# Design review: a nanobody against a Eubacteriales pyridoxamine 5'-phosphate oxidase domain protein

The target was a pyridoxamine 5'-phosphate oxidase N-terminal domain-containing protein from Eubacteriales.

Target sequence: MVLTEEIKEVISNAPFIPITTVSTNGDPHMIIVGKVAEVRDGDILGFGIYKMEVTQQNIKDNGKMQVVIATMEGGPKGFRLEGQACIEEKLVLFKADKVQKLL

Starting nanobody, numbered sequentially rather than by an antibody scheme: QVQLQESGGGLVQAGGSLRLSCAASGSISGIIAAGWYRQAPGKEREFVAAISGDGTTKYRDSVKGRFTISRDNAKNTVYLQMNSLKPEDTAVYYCAAIVLADTDLFLYWGQGTQVTVSS

Computed backbone of the complex, before any changes:
Amino acid sequence: MVLTEEIKEVISNAPFIPITTVSTNGDPHMIIVGKVAEVRDGDILGFGIYKMEVTQQNIKDNGKMQVVIATMEGGPKGFRLEGQACIEEKLVLFKADKVQKLL
Amino acid sequence: QVQLQESGGGLVQAGGSLRLSCAASGSISGIIAAGWYRQAPGKEREFVAAISGDGTTKYRDSVKGRFTISRDNAKNTVYLQMNSLKPEDTAVYYCAAIVLADTDLFLYWGQGTQVTVSS
Repeated sequence: MVLTEEIKEVISNAPFIPITTVSTNGDPHMIIVGKVAEVRDGDILGFGIYKMEVTQQNIKDNGKMQVVIATMEGGPKGFRLEGQACIEEKLVLFKADKVQKLL
Repeated sequence: QVQLQESGGGLVQAGGSLRLSCAASGSISGIIAAGWYRQAPGKEREFVAAISGDGTTKYRDSVKGRFTISRDNAKNTVYLQMNSLKPEDTAVYYCAAIVLADTDLFLYWGQGTQVTVSS
């Protein structure tokens, strides 16, 4: 289990969330989303799709994704989540495989 | 590197108001959240208020409705308007900023400004 209760608490308090994907050529692409739309069992986060053309293409090509979360409330705390993503209808589904404490 | 400087603290009677300022300088691109903590003598530093890059605000419950955090992007300054001050608000108030660089985070603190609320 990668998404501990502490990490889920930071997720719920994070006001915006940087997401990084990478192209097949190795070019990073970062966007910022306003929230995690859902948390599922098995260390899975769902992100609503909005203005994500390059992000979606990178996910389709290789699935690689990183997520950074941070909060001032209850902290300061911050983490980087690394894992794989896929696209399911209206969501980017991200499975967290690794976590690194940043703050 | 980001440098934070607080101002606006002082002595005020209960029921009064103060406005704290936190000016940011240095490599200010990448600040994703800024806010205020406070520490009273003999107590742990506690969260007061924060404002994120998208303007979302958060407050400690005991200050909701009395304190308002805001920012002026042109001046790279964050404000804490403190109304209806109580003696229990007496503390050193610290500005803090979380900076995103690539996929890393960095945390910066100001030196603090004293707020004293007399009864």

All structures and binding changes described here were predicted computationally, not measured.

## Leu105→Asp

The Leu105→Asp mutant was predicted to bind far worse than the starting design. Leu105, in the binder's CDR3 loop, had rested in a nonpolar patch formed by the target's Val68, Gly78, Leu102 and Leu103. With aspartate there, the binder could not be placed reliably on the target. The substitution probably gave up hydrophobic packing and put a charge where nothing could compensate for its loss of water. The starting sequence remained the working design.

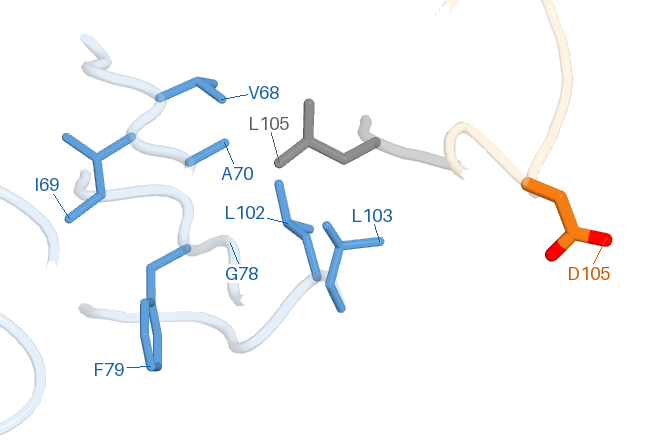
Leu105→Asp laid onto the earlier design's pose, with the old side chain in gray, the new one in orange and target residues including Val68, Gly78, Leu102 and Leu103 in blue. Here and below, any dashes link polar atoms that lie close in one sampled model; only those that persist from model to model count as bonds in the text.

## Asp104→Ile

With Asp104→Ile, binding was expected to fall far below that of the working design. Asp104, in CDR3, had formed a salt bridge with the target's Arg80, and the mutant gave no trustworthy model of the complex. Isoleucine offers arginine neither an opposite charge nor a side-chain hydrogen bond, so the loss of a polar partner was a likely cause. Asp104 stayed.

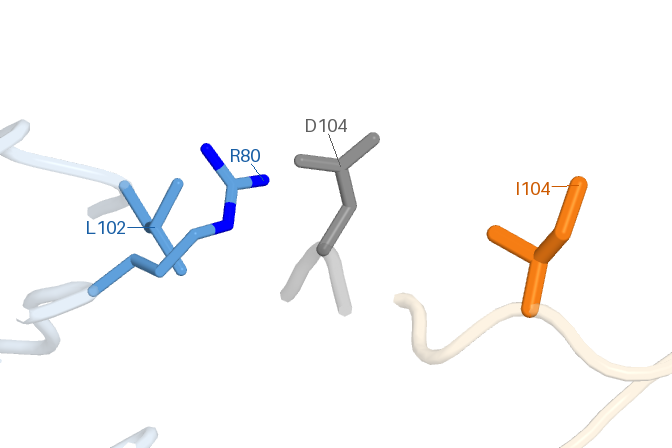
Asp104→Ile laid onto the earlier design's pose, beside target Arg80 and Leu102.

## Ser52→Pro

Ser52→Pro was predicted to be highly detrimental to binding. Ser52, in CDR2, had lain against the target's Pro15 and Phe16, whereas proline reached only Pro15. The binder's Lys58 also lost its hydrogen bond to the backbone of target Asn13. Proline restricts the backbone and lacks an amide hydrogen, so it may have distorted CDR2 in addition to giving up a contact. The substitution was dropped.

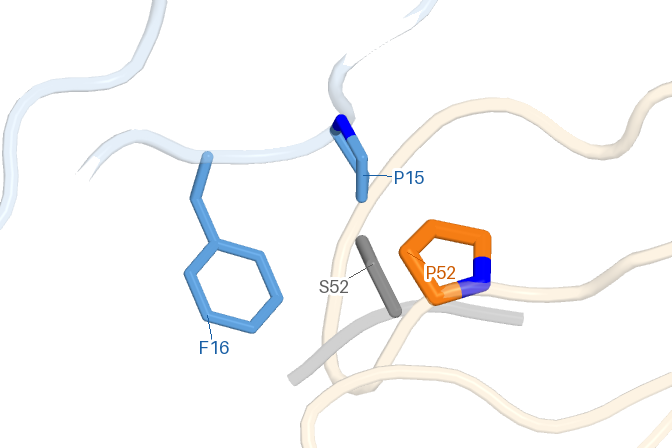
Ser52→Pro with target Pro15 and Phe16.

## Ala34→Thr and Asp104→Asn

In predicted binding, Ala34→Thr with Asp104→Asn was an improvement over the working design. Position 34, in CDR1, only grazed the target's Met72 as either alanine or threonine. In CDR3, Asn104 replaced the salt bridge to target Arg80 with a hydrogen bond, and the neighboring Thr103 gained a hydrogen bond to target Gln66. Elsewhere, binder Tyr37 and Lys58 lost their hydrogen bonds to the backbones of target Gly75 and Asn13, respectively, and binder Trp109 came away from target Pro76.

Neither substitution was tested alone, so the gain belonged to the pair. It did suggest that a neutral hydrogen-bonding partner for Arg80 was sufficient at position 104. Both substitutions entered the working design.

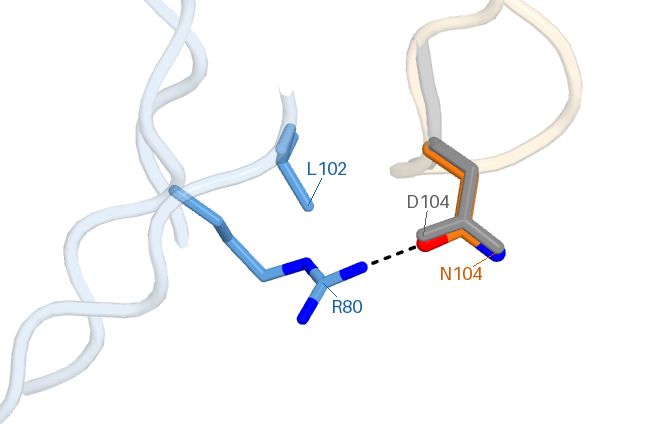
Asp104→Asn with target Arg80 and Leu102.

## Ala33→Lys and Leu105→Phe

When Ala33→Lys and Leu105→Phe were tried together, modelled binding dropped steeply. Ala33, in CDR1, had touched the target's Met72, while binder Leu105 had occupied the patch around target Val68 and Leu103. No dependable arrangement of the complex emerged for the mutant. Lysine may have brought a charge against a nonpolar surface, or phenylalanine may have been too bulky for the leucine site, but the effects could not be separated. Neither was kept.

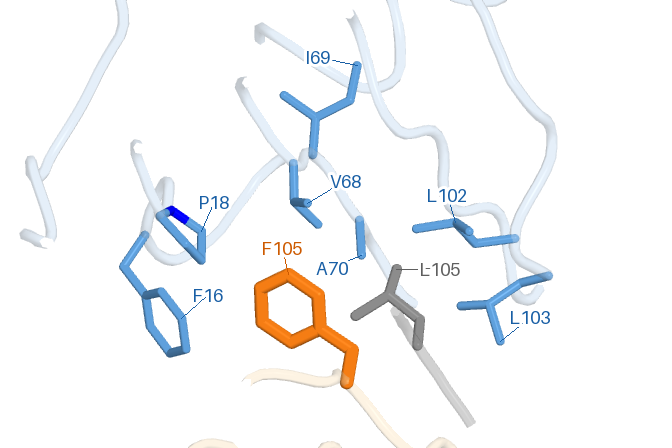
Leu105→Phe among target residues including Val68, Ala70, Leu102 and Leu103.

## Thr56→Tyr

The Thr56→Tyr mutant's computed binding was far worse than the working design's. At this CDR2 position, threonine and tyrosine both made only marginal contact with the target's Pro15. The contacts did not explain so large a loss. Thr56 was retained.

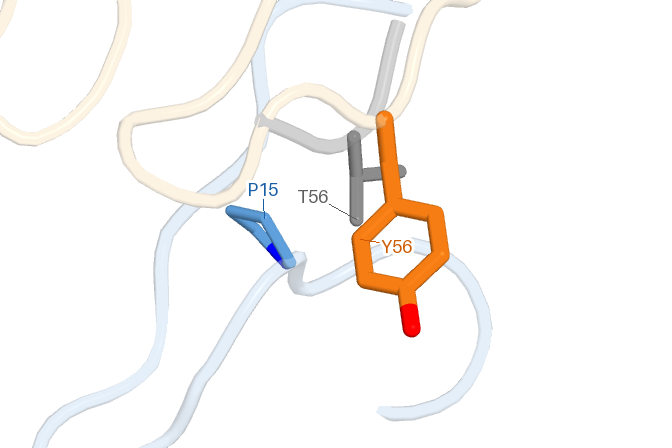
Thr56→Tyr with target Pro15.

## Leu105→Asp in the Thr34, Asn104 background

When Leu105→Asp was repeated on the updated working design, binding was again expected to decrease sharply. Leucine had still been seated against the target's Val68, Gly78, Leu102 and Leu103, and aspartate again left the binder's placement uncertain. Thr34 and Asn104 evidently did not make up for a charge at this hydrophobic site, and leucine stayed.

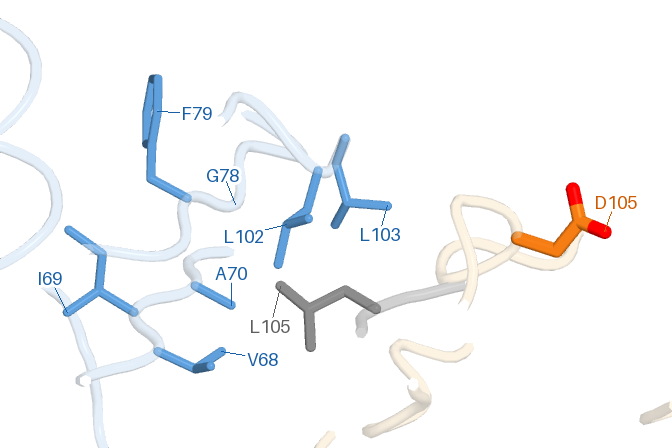
Leu105→Asp laid onto the earlier design's pose, near target Val68, Gly78, Leu102 and Leu103.

## Ala33→Met

Ala33→Met was predicted to benefit binding. Alanine at this CDR1 position had reached only the target's Met72. Methionine kept that contact and extended to target Pro15, Ala70 and Thr71. Its long, flexible, uncharged side chain probably filled space that alanine had left empty. Lysine has a similar reach but carries a charge, although its pairing with Leu105→Phe prevented a clean comparison. Met33 joined the working design.

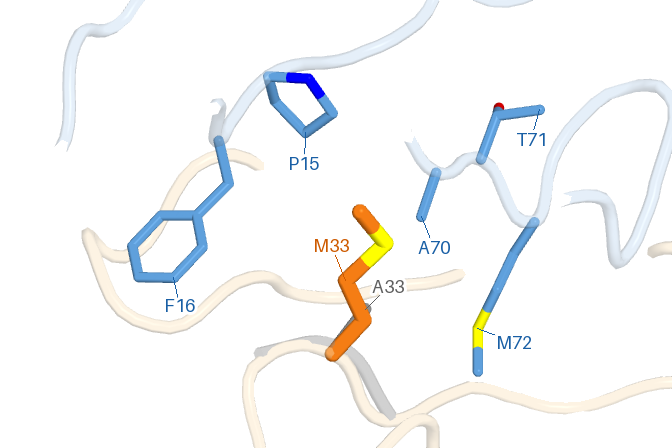
Ala33→Met with target Pro15, Phe16, Ala70, Thr71 and Met72.

## Leu105→Ala and Leu107→Ile

For predicted binding, Leu105→Ala with Leu107→Ile was a large step backward. The two CDR3 leucines had covered adjoining surfaces, Leu105 the patch around target Val68 and Leu107 the ring of target Pro76. The mutant's complex was too uncertain for its contacts to be read. Alanine was probably too short to fill the patch, though isoleucine's branching near the backbone may also have fitted poorly at position 107. Both leucines were kept.

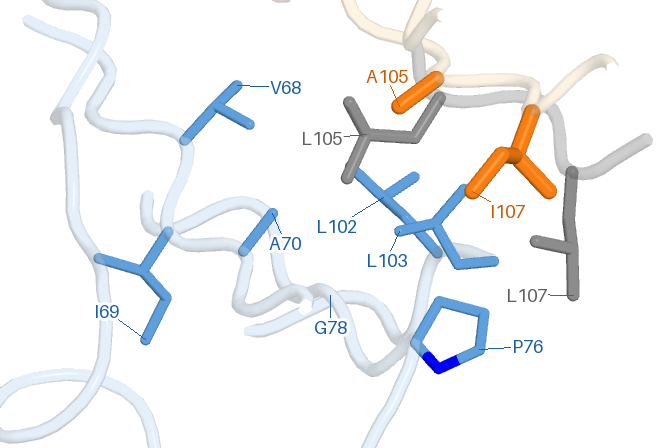
Leu105→Ala and Leu107→Ile with target residues including Val68, Pro76, Leu102 and Leu103.

## Leu100→Trp

Leu100→Trp was tried, and modelled binding dropped. Leu100, in CDR3, had contacted the target's Pro18 and Met30. Tryptophan kept Pro18 but exchanged Met30 for Val68. Binder Thr103 meanwhile lost its packing against target Thr20, its hydrogen bond to Gln66 and its side-chain hydrogen bond to Arg80. The large indole ring appeared to fit only by disturbing this nearby polar network. The working design was unchanged.

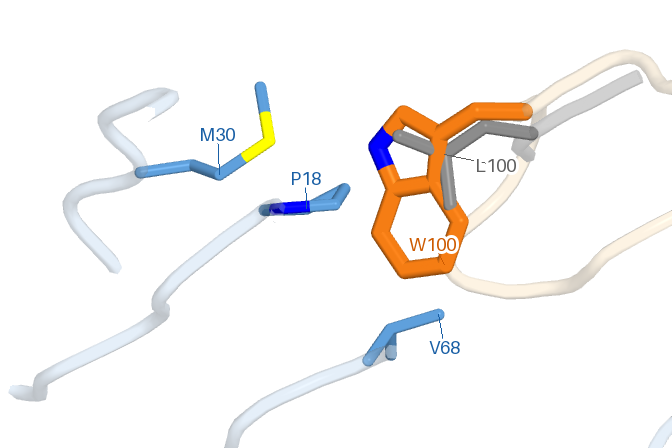
Leu100→Trp with target Pro18, Met30 and Val68.

## Thr56→Asp

The Thr56→Asp mutant was predicted to bind about as well as the working design. By this stage the binder's Thr56 sat against the target's Pro15, and aspartate did the same. Taken with the tyrosine result, this suggested that the position tolerated a small polar residue, even a charged one, better than a large ring. The substitution was not carried forward.

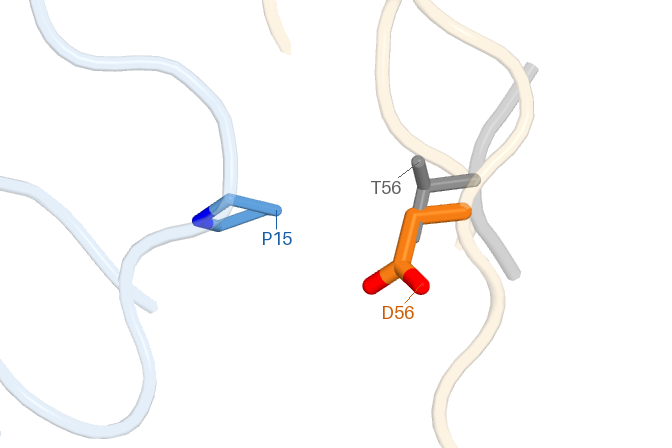
Thr56→Asp with target Pro15.

## Ile98→Thr and Thr103→Ala

With Ile98→Thr and Thr103→Ala, both in CDR3, binding was expected to decrease greatly. Ile98 had packed against the target's Met72 and Leu103. Binder Thr103 had touched target Thr20 and Arg80 and hydrogen-bonded to Gln66 and Arg80, also holding the arginine through its backbone. The mutant had no reliably modelled binding position.

One substitution made a hydrophobic contact smaller and more polar, while the other removed a hydrogen-bonding hydroxyl. Either could have caused the loss, and both were discarded.

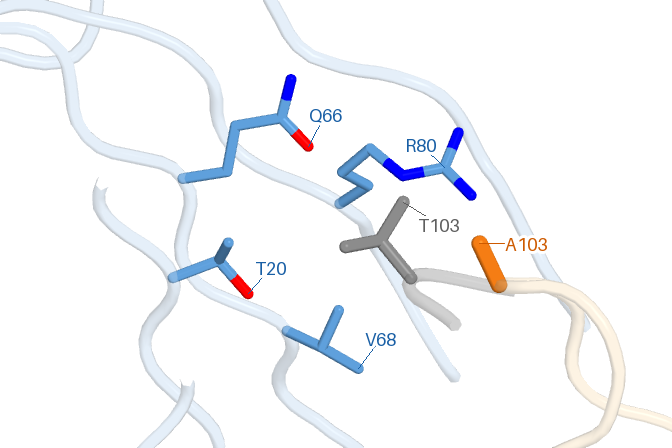
Thr103→Ala with target Thr20, Gln66, Val68 and Arg80.

## Leu107→Tyr

Leu107→Tyr was predicted to be strongly detrimental to binding. Tyrosine preserved this CDR3 position's contact with the target's Pro76 and added one with target Leu103. However, the binder's framework Tyr37 lost its own packing on Pro76, and binder Thr103 parted from target Thr20. The ring may have crowded its neighbors, costing more than its added contact was worth. Leu107 remained.

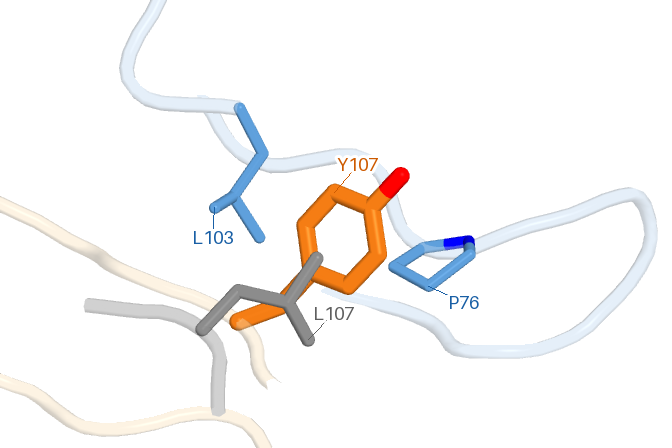
Leu107→Tyr with target Pro76 and Leu103.

## Ile32→Leu

In computed binding, the binder substitution Ile32→Leu was neither a gain nor a loss. Isoleucine at this CDR1 position had contacted the target's Phe16, and leucine reached both Phe16 and Pro18. Binder Ser52 picked up target Phe16 and binder Leu100 picked up target Val68, while binder Met33 lost target Pro15. The two isomers seemed to offer comparable ways of covering the same nonpolar surface. The working design kept isoleucine.

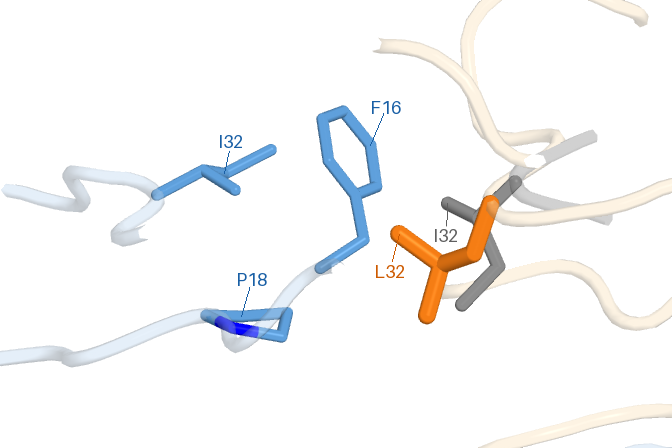
Binder Ile32→Leu with the target's Phe16, Pro18 and its own Ile32.

## Lys58→Gln

With Lys58→Gln, modelled binding held steady. Lys58, in CDR2, had only brushed the target's Asn13 and Glu73, whereas glutamine formed a hydrogen bond to the Asn13 backbone. An exposed hydrogen bond largely replaces one made with water, which could explain the lack of benefit. The substitution was not adopted.

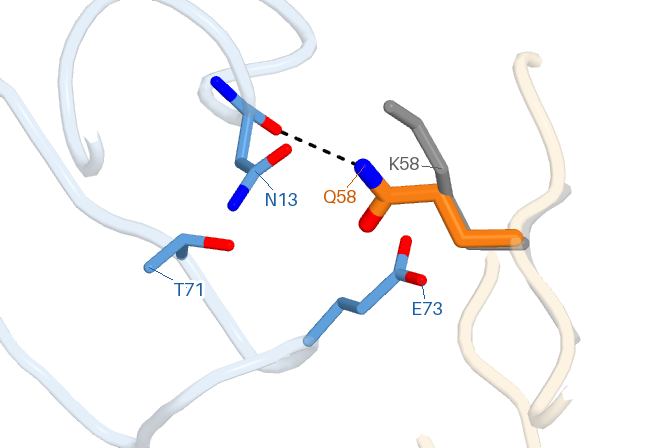
Lys58→Gln with target Asn13, Thr71 and Glu73.

## Gly53→Phe

The Gly53→Phe mutant was predicted to bind better than the working design. Without a side chain, Gly53 in CDR2 had scarcely reached the target's Phe16. Phenylalanine packed against both Phe16 and Ile32 of the target, and the binder's Met33 and Ser52 also gained contact with Phe16. The new ring probably completed a hydrophobic cluster around that aromatic residue, and it did so without displacing existing contacts. Phe53 was carried forward.

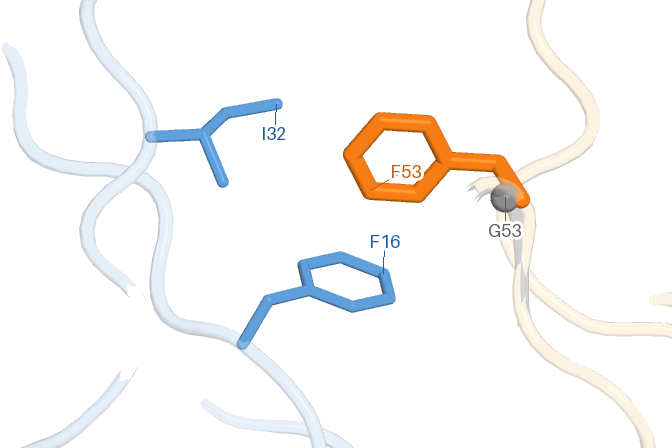
Gly53→Phe with target Phe16 and Ile32.

## Ile32→Leu and Ser52→Gly

With the binder substitutions Ile32→Leu and Ser52→Gly, binding was expected to stay level with the working design. Leucine again added target Pro18 to the existing Phe16 contact. Ser52 had lain against target Pro15 and Phe16, but glycine kept only a faint contact with Phe16. Elsewhere, binder Asp54 gained contact with Phe16 and binder Ile98 with target Ala70.

The serine side chain thus seemed dispensable in this setting, consistent with proline's earlier penalty having come from backbone constraint. Neither substitution was kept.

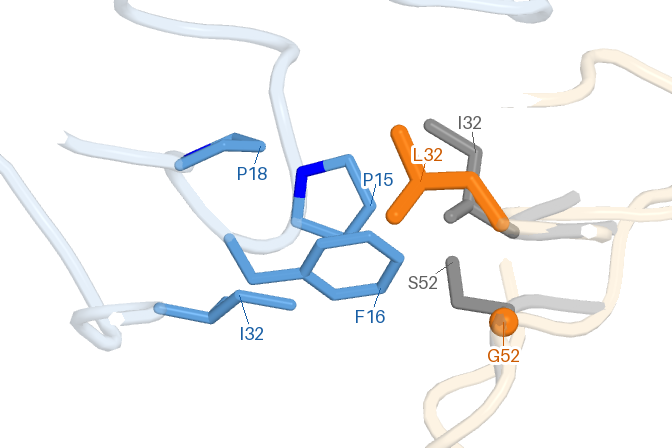
Binder Ile32→Leu and Ser52→Gly with target Pro15, Phe16, Pro18 and Ile32.

## The final design: Ala33→Met, Ala34→Thr, Gly53→Phe and Asp104→Asn

The best design overall carried these four substitutions. It was predicted to bind far better than the starting nanobody, and its interface was modelled with confidence.

Final sequence: QVQLQESGGGLVQAGGSLRLSCAASGSISGIIMTGWYRQAPGKEREFVAAISFDGTTKYRDSVKGRFTISRDNAKNTVYLQMNSLKPEDTAVYYCAAIVLADTNLFLYWGQGTQVTVSS

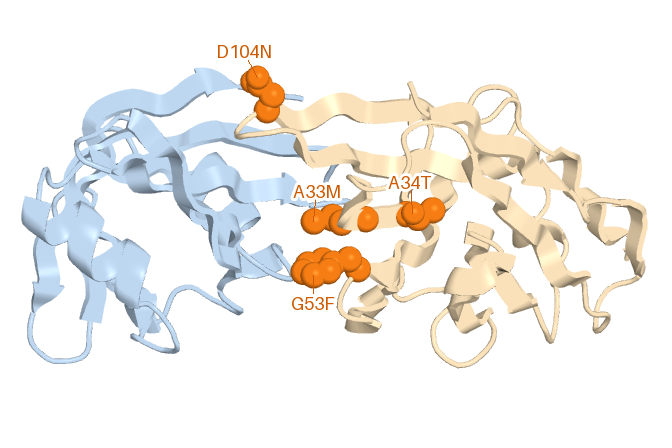
The whole final complex, with the target in pale blue, the binder in pale orange and the side chains that differ from the start as orange spheres.

## What the predictions favored against this target

In CDR3, the predictions favored medium-sized aliphatic side chains. The clearest case was Leu105, on the target's Val68, Gly78, Leu102 and Leu103: every mutant that replaced it fared far worse, though only aspartate was tested alone. Around it, binder Ile98 covered target Met72 and Leu103, Leu100 covered target Pro18, and Leu107 covered target Pro76. The same loop did best with polar partners for the target's Arg80, supplied by Asn104 and by Thr103, which also bonded to target Gln66. A negative charge at position 104 did not appear necessary.

In CDR1 and CDR2, the predictions rewarded larger hydrophobic residues at two initially small positions. Met33 spanned the target surface from Pro15 and Phe16 to Met72, and Phe53 met target Phe16 and Ile32. The binder's Ala50 and framework Tyr37 and Phe47 also surrounded target Met72, but were never varied. There was latitude for leucine at binder position 32, aspartate at 56, glutamine at 58 and, alongside Leu32 and Phe53, glycine at 52.

The predictions argued against aspartate at binder position 105, isoleucine at 104, proline at 52 and large aromatic residues at 56, 100 and 107, as well as the combined loss of Ile98 and Thr103. Added bulk was favored where it reached uncovered nonpolar surface and left the neighboring contacts intact.